Biochemist: The target is a DUF4325 domain-containing protein from Leptospira.

Target sequence: MTFKIFDHIGKSGLDSDKAVRFINEVVVPNSITSEEKIVLDFFGIHNVNSSFVNALFLNLFVKFGSEIVSNRLKVINCRSNIADIVEAGIDYSFERSKELIAT

Starting minibinder: SLFDKNGNELQLLLVKRDEENPDYPSFTFKLVRIPIKNASLEEIRKSLEKAFEEAEKEKALVAPPGETVEKILEEVAQ

Predicted complex (target, then binder):
Amino acid sequence: MTFKIFDHIGKSGLDSDKAVRFINEVVVPNSITSEEKIVLDFFGIHNVNSSFVNALFLNLFVKFGSEIVSNRLKVINCRSNIADIVEAGIDYSFERSKELIAT
Amino acid sequence: SLFDKNGNELQLLLVKRDEENPDYPSFTFKLVRIPIKNASLEEIRKSLEKAFEEAEKEKALVAPPGETVEKILEEVAQ
């Protein structure tokens, strides 16, 4: 299933609470009982900060677990100016989720 | 950390960045899990090399073999 982040967030991902709500209220309910790919479409997102990206992916890893995320997640259409921060947020969230689930 | 919470296995998230359109990269992923409890360093090396080789054949990020494997093994040996 493809989730267009712009439709929920607009052009700027700057608010971590909105990231949490998007994952918990849109992505999880539509993906938790499915085996389909989870496609996060960043088209139209011009700017993000680390708080938004970390909250987005950390909640994804926590809700689904690393096995499901690694097999089902696809991130598409990241503008080149945000691609590095998005990738860093995914790496951080994977590592952080291992610590949070362990406790 | 390279390890799960209990130190029983290595867990690495390999990330493939597809830049067919360089203005709009895409990402896909592969989780590499290698048991280390009760395994020798050579068994771990062989498993790492196999996992990275398989990741290159699929769609995951091409990990630099050799040097990266050696650095991972140094972490395990500590």
């Amino acid at each position: 299933m493809t989730f267009k982040i712009f439709d929920h967030i607009g052009k700027s991902g700057l608010d971590s609470d909105k990231a949490v709500r998007f994952i918990n209220e849109v992505v999880v309910p539509n993906s938790i009982t499915s085996e389909e790919k989870i496609v996060l479409d960043f088209f139209g997102i011009h700017n993000v900060n680390s708080s938004f990206v970390n909250a987005l992916f950390l909640n994804l890893f926590v809700k689904f677990g690393s096995e499901i995320v690694s097999n089902r997640l696809k991130v598409i259409n990241c503008r080149s100016n945000i691609a590095d921060i998005v990738e860093a947020g995914i790496d951080y969230s994977f590592e952080r989720s291992k610590e949070l689930i362990a406790t | 950390s390279l390890f799960d919470k209990n130190g029983n296995e290595l867990q690495l998230l390999l990330v493939k960045r597809d830049e067919e359109n360089p203005d709009y990269p895409s990402f896909t992923f592969k989780l590499v899990r290698i048991p280390i409890k009760n395994a020798s360093l050579e068994e771990i090396r062989k498993s790492l090399e196999k996992a990275f080789e398989e990741a290159e054949k699929e769609k995951a990020l091409v990990a630099p073999p050799g040097e990266t494997v050696e650095k991972i093994l140094e972490e395990v040996a500590q």

Structural biologist: Every structure and binding outcome here is predicted, not measured.

Biochemist: Will Y24W, in a binder loop, let it engage the target more strongly?

Structural biologist: No, less strongly, by prediction. Tryptophan lies against the target's Phe43, Asn77 and Arg79, just as tyrosine does. The larger ring finds no new partner, and the contacts don't explain the loss.

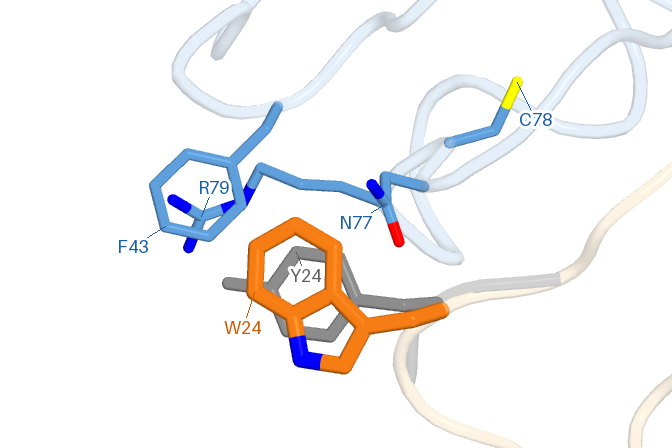
Y24W beside the target's Phe43, Asn77, Cys78 and Arg79, with the old side chain gray, the new one orange and target residues blue. Only one of the repeated predictions is pictured each time, with dashes for its possible hydrogen bonds; the discussion ignores those that don't recur across predictions.

Biochemist: Is F27R, on the binder's second strand, an upgrade?

Structural biologist: No, it's a large predicted downgrade. Phe27 rests on the target's Val75, Cys78, Ala83 and Glu87, with a backbone hydrogen bond to Val75. Arginine forms salt bridges with Asp84 and Glu87, but the pose shifts, the backbone bond moves to Cys78, and binder Arg17 loses target Asp84. Charge pairing apparently cannot replace the ring's nonpolar fit.

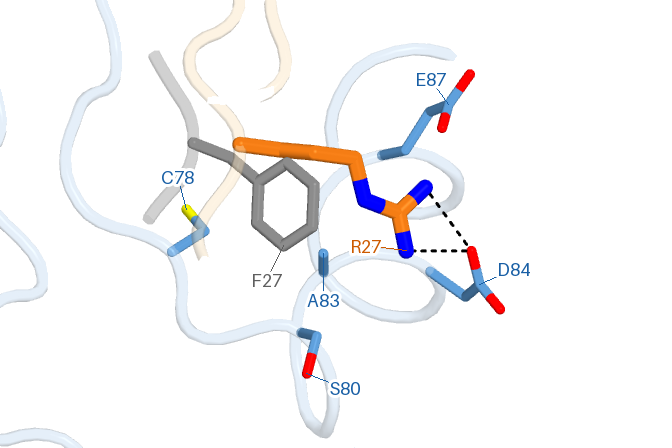
F27R near the target's Cys78, Ala83, Asp84 and Glu87, with the old binder laid onto the new pose.

Biochemist: Can F29N, further along that strand, out-bind the working design?

Structural biologist: No, it's predicted to fall far short. Phe29 nestles among the target's Ser70, Leu73, Val75 and Ile90. With asparagine, no reliable placement emerges, probably because a small polar amide suits this greasy patch poorly.

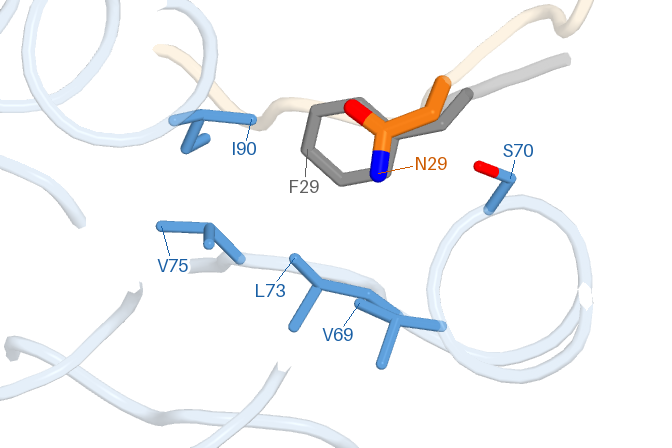
F29N with the target's Val69, Ser70, Leu73, Val75 and Ile90.

Biochemist: Does A63S, on the third strand, weaken binding?

Structural biologist: No, it strengthens predicted binding. Alanine has no lasting target contact, whereas serine's hydroxyl hydrogen-bonds to the target's Asp91, and binder Pro65 settles against that same aspartate. A63S enters the working design.

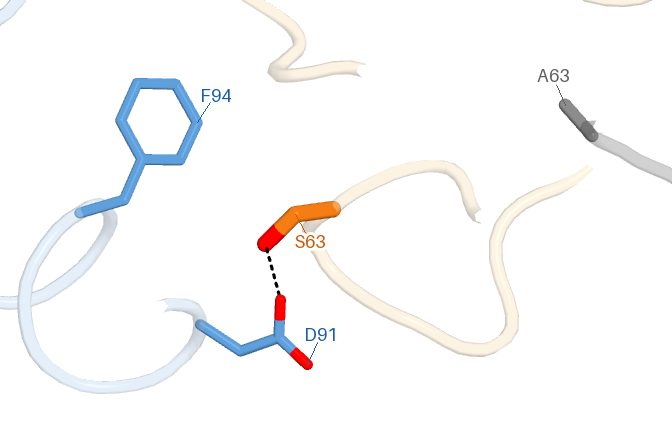
A63S near the target's Asp91 and Phe94, with the old binder overlaid on the new pose.

Biochemist: Will L31Y, on the second strand, give a stronger grip?

Structural biologist: No, a weaker one is expected. Leu31 touches the target's Ser66, Glu67 and Phe94. Tyrosine keeps these and adds Ser70, so touching more is not enough. The ring may be an awkward shape here.

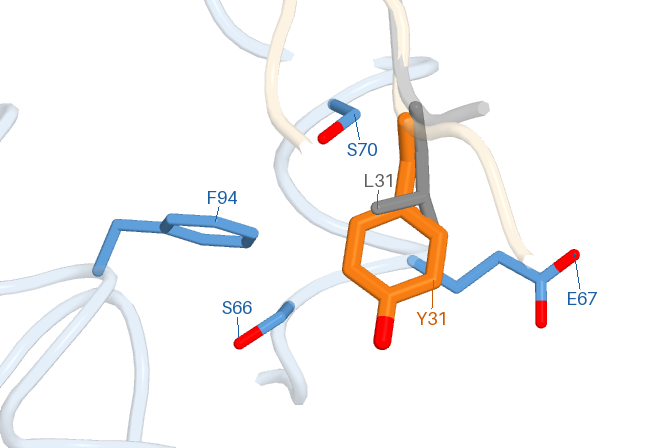
L31Y among the target's Ser66, Glu67, Ser70 and Phe94.

Biochemist: Is S63G an upgrade over the working design?

Structural biologist: No, it's a computed downgrade. Glycine gives up the hydrogen bond to the target's Asp91, and binder Pro65 loses that residue too. With alanine also behind serine, the hydroxyl looks like the useful feature.

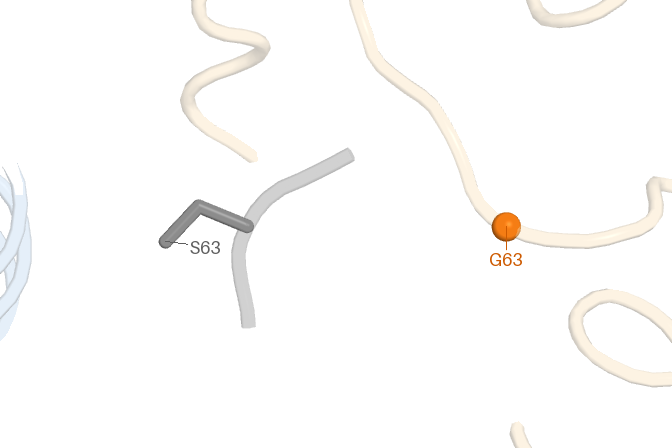
S63G, with the old binder laid onto the new pose and no target residue close enough to draw.

Biochemist: Can K30L, on the second strand, beat the working design?

Structural biologist: No, it falls short in the predictions. Lys30 only grazes the target's Ser70, and leucine makes no stable contact. The effect seems indirect: binder Ser63 and Pro65 lose target Asp91, and binder Pro64 loses target Glu95.

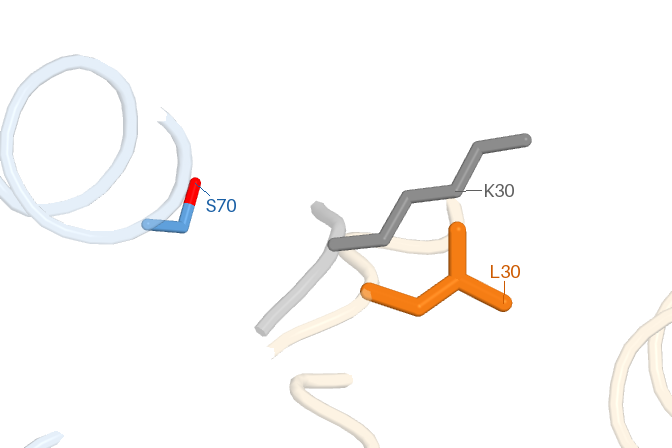
K30L beside the target's Ser70.

Biochemist: Does L61K, on the third strand, weaken binding?

Structural biologist: No, modelled binding gets stronger. Leucine hardly reaches the target's Glu87, while lysine's long, positively charged side chain forms a salt bridge with it. The working design becomes A63S/L61K.

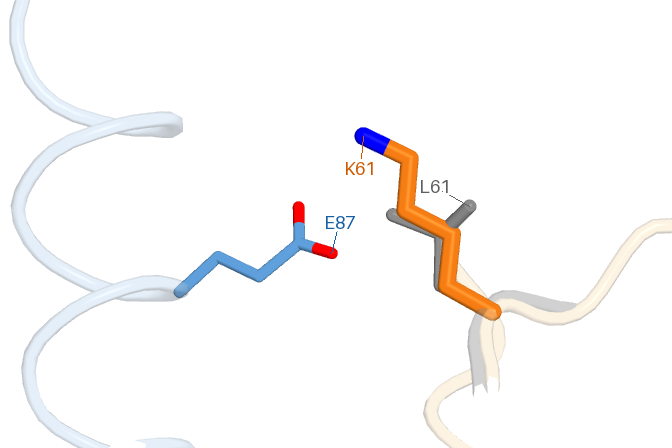
L61K beside the target's Glu87.

Biochemist: Will V15Q, on the first strand, make the binder hold more tightly?

Structural biologist: No, less tightly, as modelled. Valine leans on the target's Glu87. Glutamine also reaches Ile90 and hydrogen-bonds to Asp91 and Glu87's backbone, though binder Pro65 loses Asp91. The new bonds may not repay the cost of taking an amide out of water.

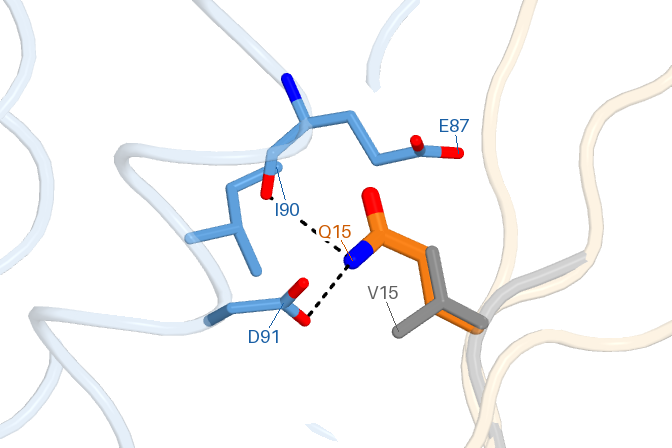
V15Q with the target's Glu87, Ile90 and Asp91.

Biochemist: Is F29Q an upgrade?

Structural biologist: No, the prediction is a steep downgrade. Glutamine keeps the target's Leu73 but loses Ser70, Val75 and Ile90. It is longer than asparagine and still fares badly, which suggests polarity is the trouble.

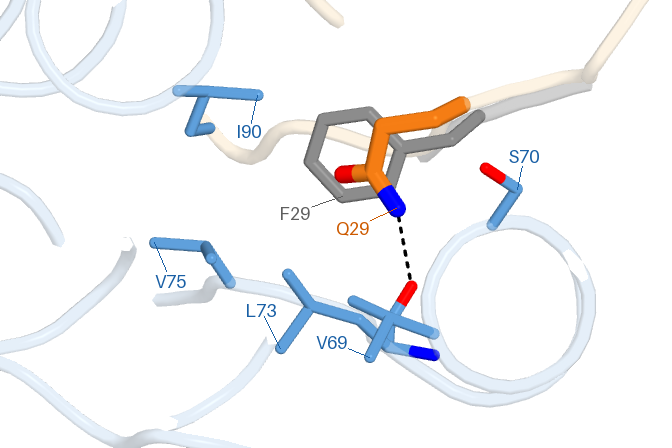
F29Q with the target's Val69, Ser70, Leu73, Val75 and Ile90.

Biochemist: Can the L31I variant out-bind the working design?

Structural biologist: No, it's expected to fall well short. Isoleucine trades the target's Ser66 for Val69 and Ser70, and the salt bridges from binder Arg33 to target Glu67 and binder Lys61 to target Glu87 disappear. Given the tyrosine result too, this site seems to favor leucine's particular shape.

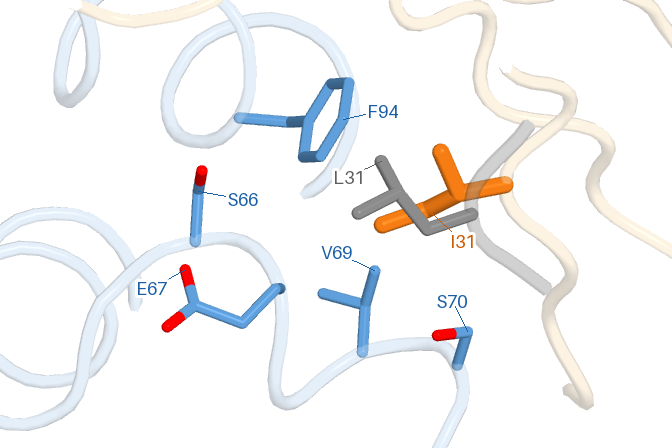
L31I among the target's Ser66, Glu67, Val69, Ser70 and Phe94.

Biochemist: Does K5L, in the binder's opening loop, weaken binding?

Structural biologist: No, predicted binding looks unaffected. Both side chains lie against the target's Ile101 and Ala102, so lysine's charge seems dispensable. The working design keeps Lys5.

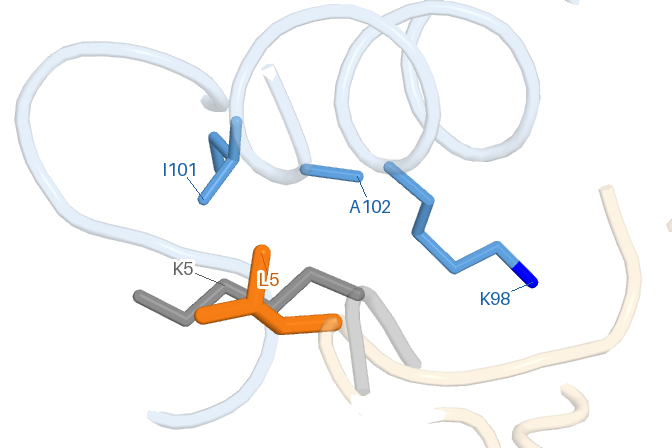
K5L near the target's Lys98, Ile101 and Ala102.

Biochemist: Will P65Y, in the loop after the third strand, engage the target more strongly?

Structural biologist: Yes, more strongly, by prediction. Proline just rests on the target's Asp91. Tyrosine lies against both Glu87 and Asp91, hydrogen-bonding to the first and, through its backbone, to the second. Proline lacks both a hydroxyl and a backbone NH, which plausibly explains the difference. Binder Ser63 also gains target Phe94. P65Y is carried forward.

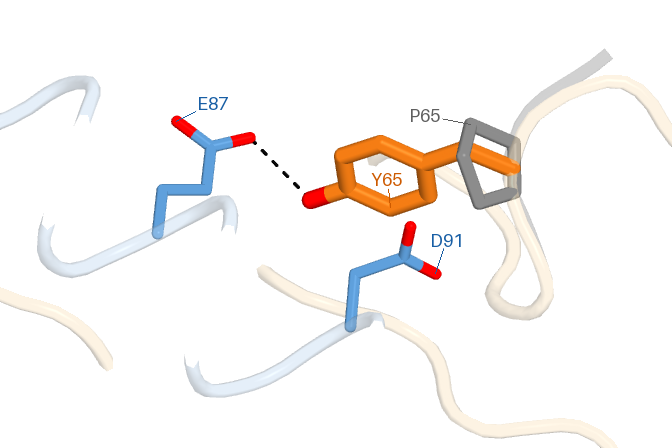
P65Y with the target's Glu87 and Asp91.

Biochemist: Is Q11I, on the first strand, an upgrade?

Structural biologist: No, it's computed as a sideways move. Isoleucine leans on the target's Phe94 instead of Lys98, while the backbone hydrogen bond to Lys98 survives. That bond may matter more than the side chain. Gln11 stays.

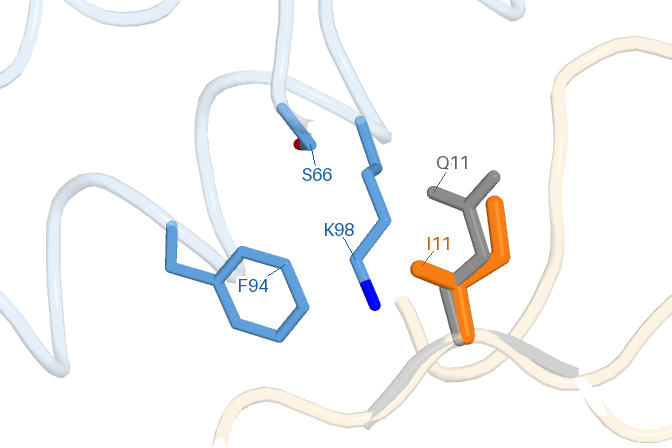
Q11I near the target's Ser66, Phe94 and Lys98.

Biochemist: Can P22E, in the loop before the second strand, outdo the working design?

Structural biologist: No, it's a predicted tie. Either residue merely brushes the target's Ser80, so the new charge has no evident partner. Pro22 stays.

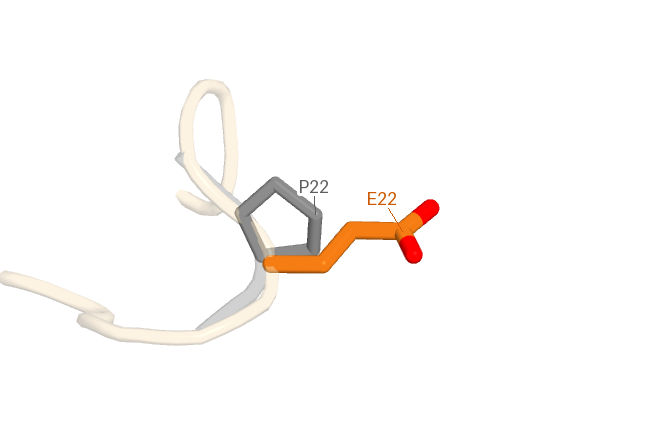
P22E, with no target residue close enough to draw.

Biochemist: Does F29M weaken binding?

Structural biologist: No, modelled binding is about the same. Methionine keeps the target's Ser70, Leu73 and Ile90 but loses Val75, while binder Phe27 picks up target Val86 and Ile90. Set against the amides, this suggests the site needs nonpolar bulk, though not necessarily a ring. Phe29 stays.

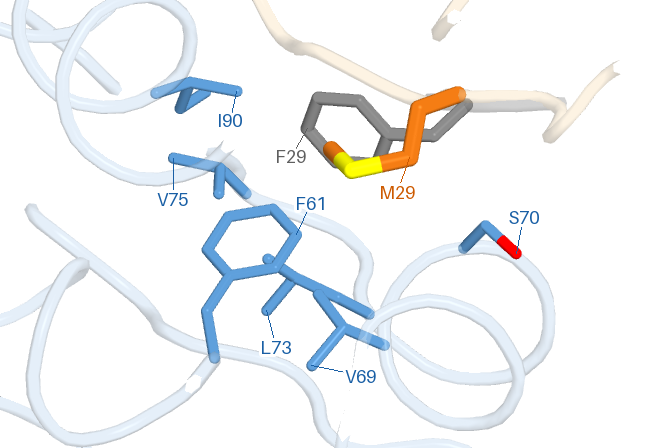
F29M with the target's Phe61, Val69, Ser70, Leu73, Val75 and Ile90.

Biochemist: Which design comes out best overall?

Structural biologist: L61K/A63S/P65Y, which is predicted to bind far better than the start, with a confidently modelled interface.

Final sequence: SLFDKNGNELQLLLVKRDEENPDYPSFTFKLVRIPIKNASLEEIRKSLEKAFEEAEKEKAKVSPYGETVEKILEEVAQ

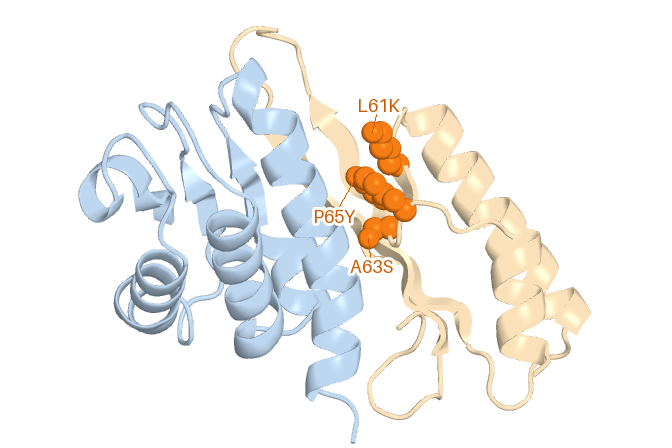
The whole final complex, with the target pale blue, the binder pale orange and side chains that differ from the start as orange spheres.

Biochemist: What does this target want from a binder?

Structural biologist: The predictions favor a nonpolar strand across the target's Leu73, Val75, Ile90 and Phe94, with phenylalanine at binder position 27, phenylalanine or methionine at 29, and leucine at 31. Beside it, the target's acidic Glu87 and Asp91 reward a positive charge at binder 61, a small hydroxyl at 63 and tyrosine at 65. Binder positions 5, 11 and 22 tolerate the changes tried.

The predictions argue against arginine at binder 27, amides at 15 or 29, reshaping Leu31, enlarging Tyr24 and swapping Lys30 for leucine. Extra contacts alone are no guarantee: the favored changes add polar partners where the binder had little hold, and leave its nonpolar strand intact.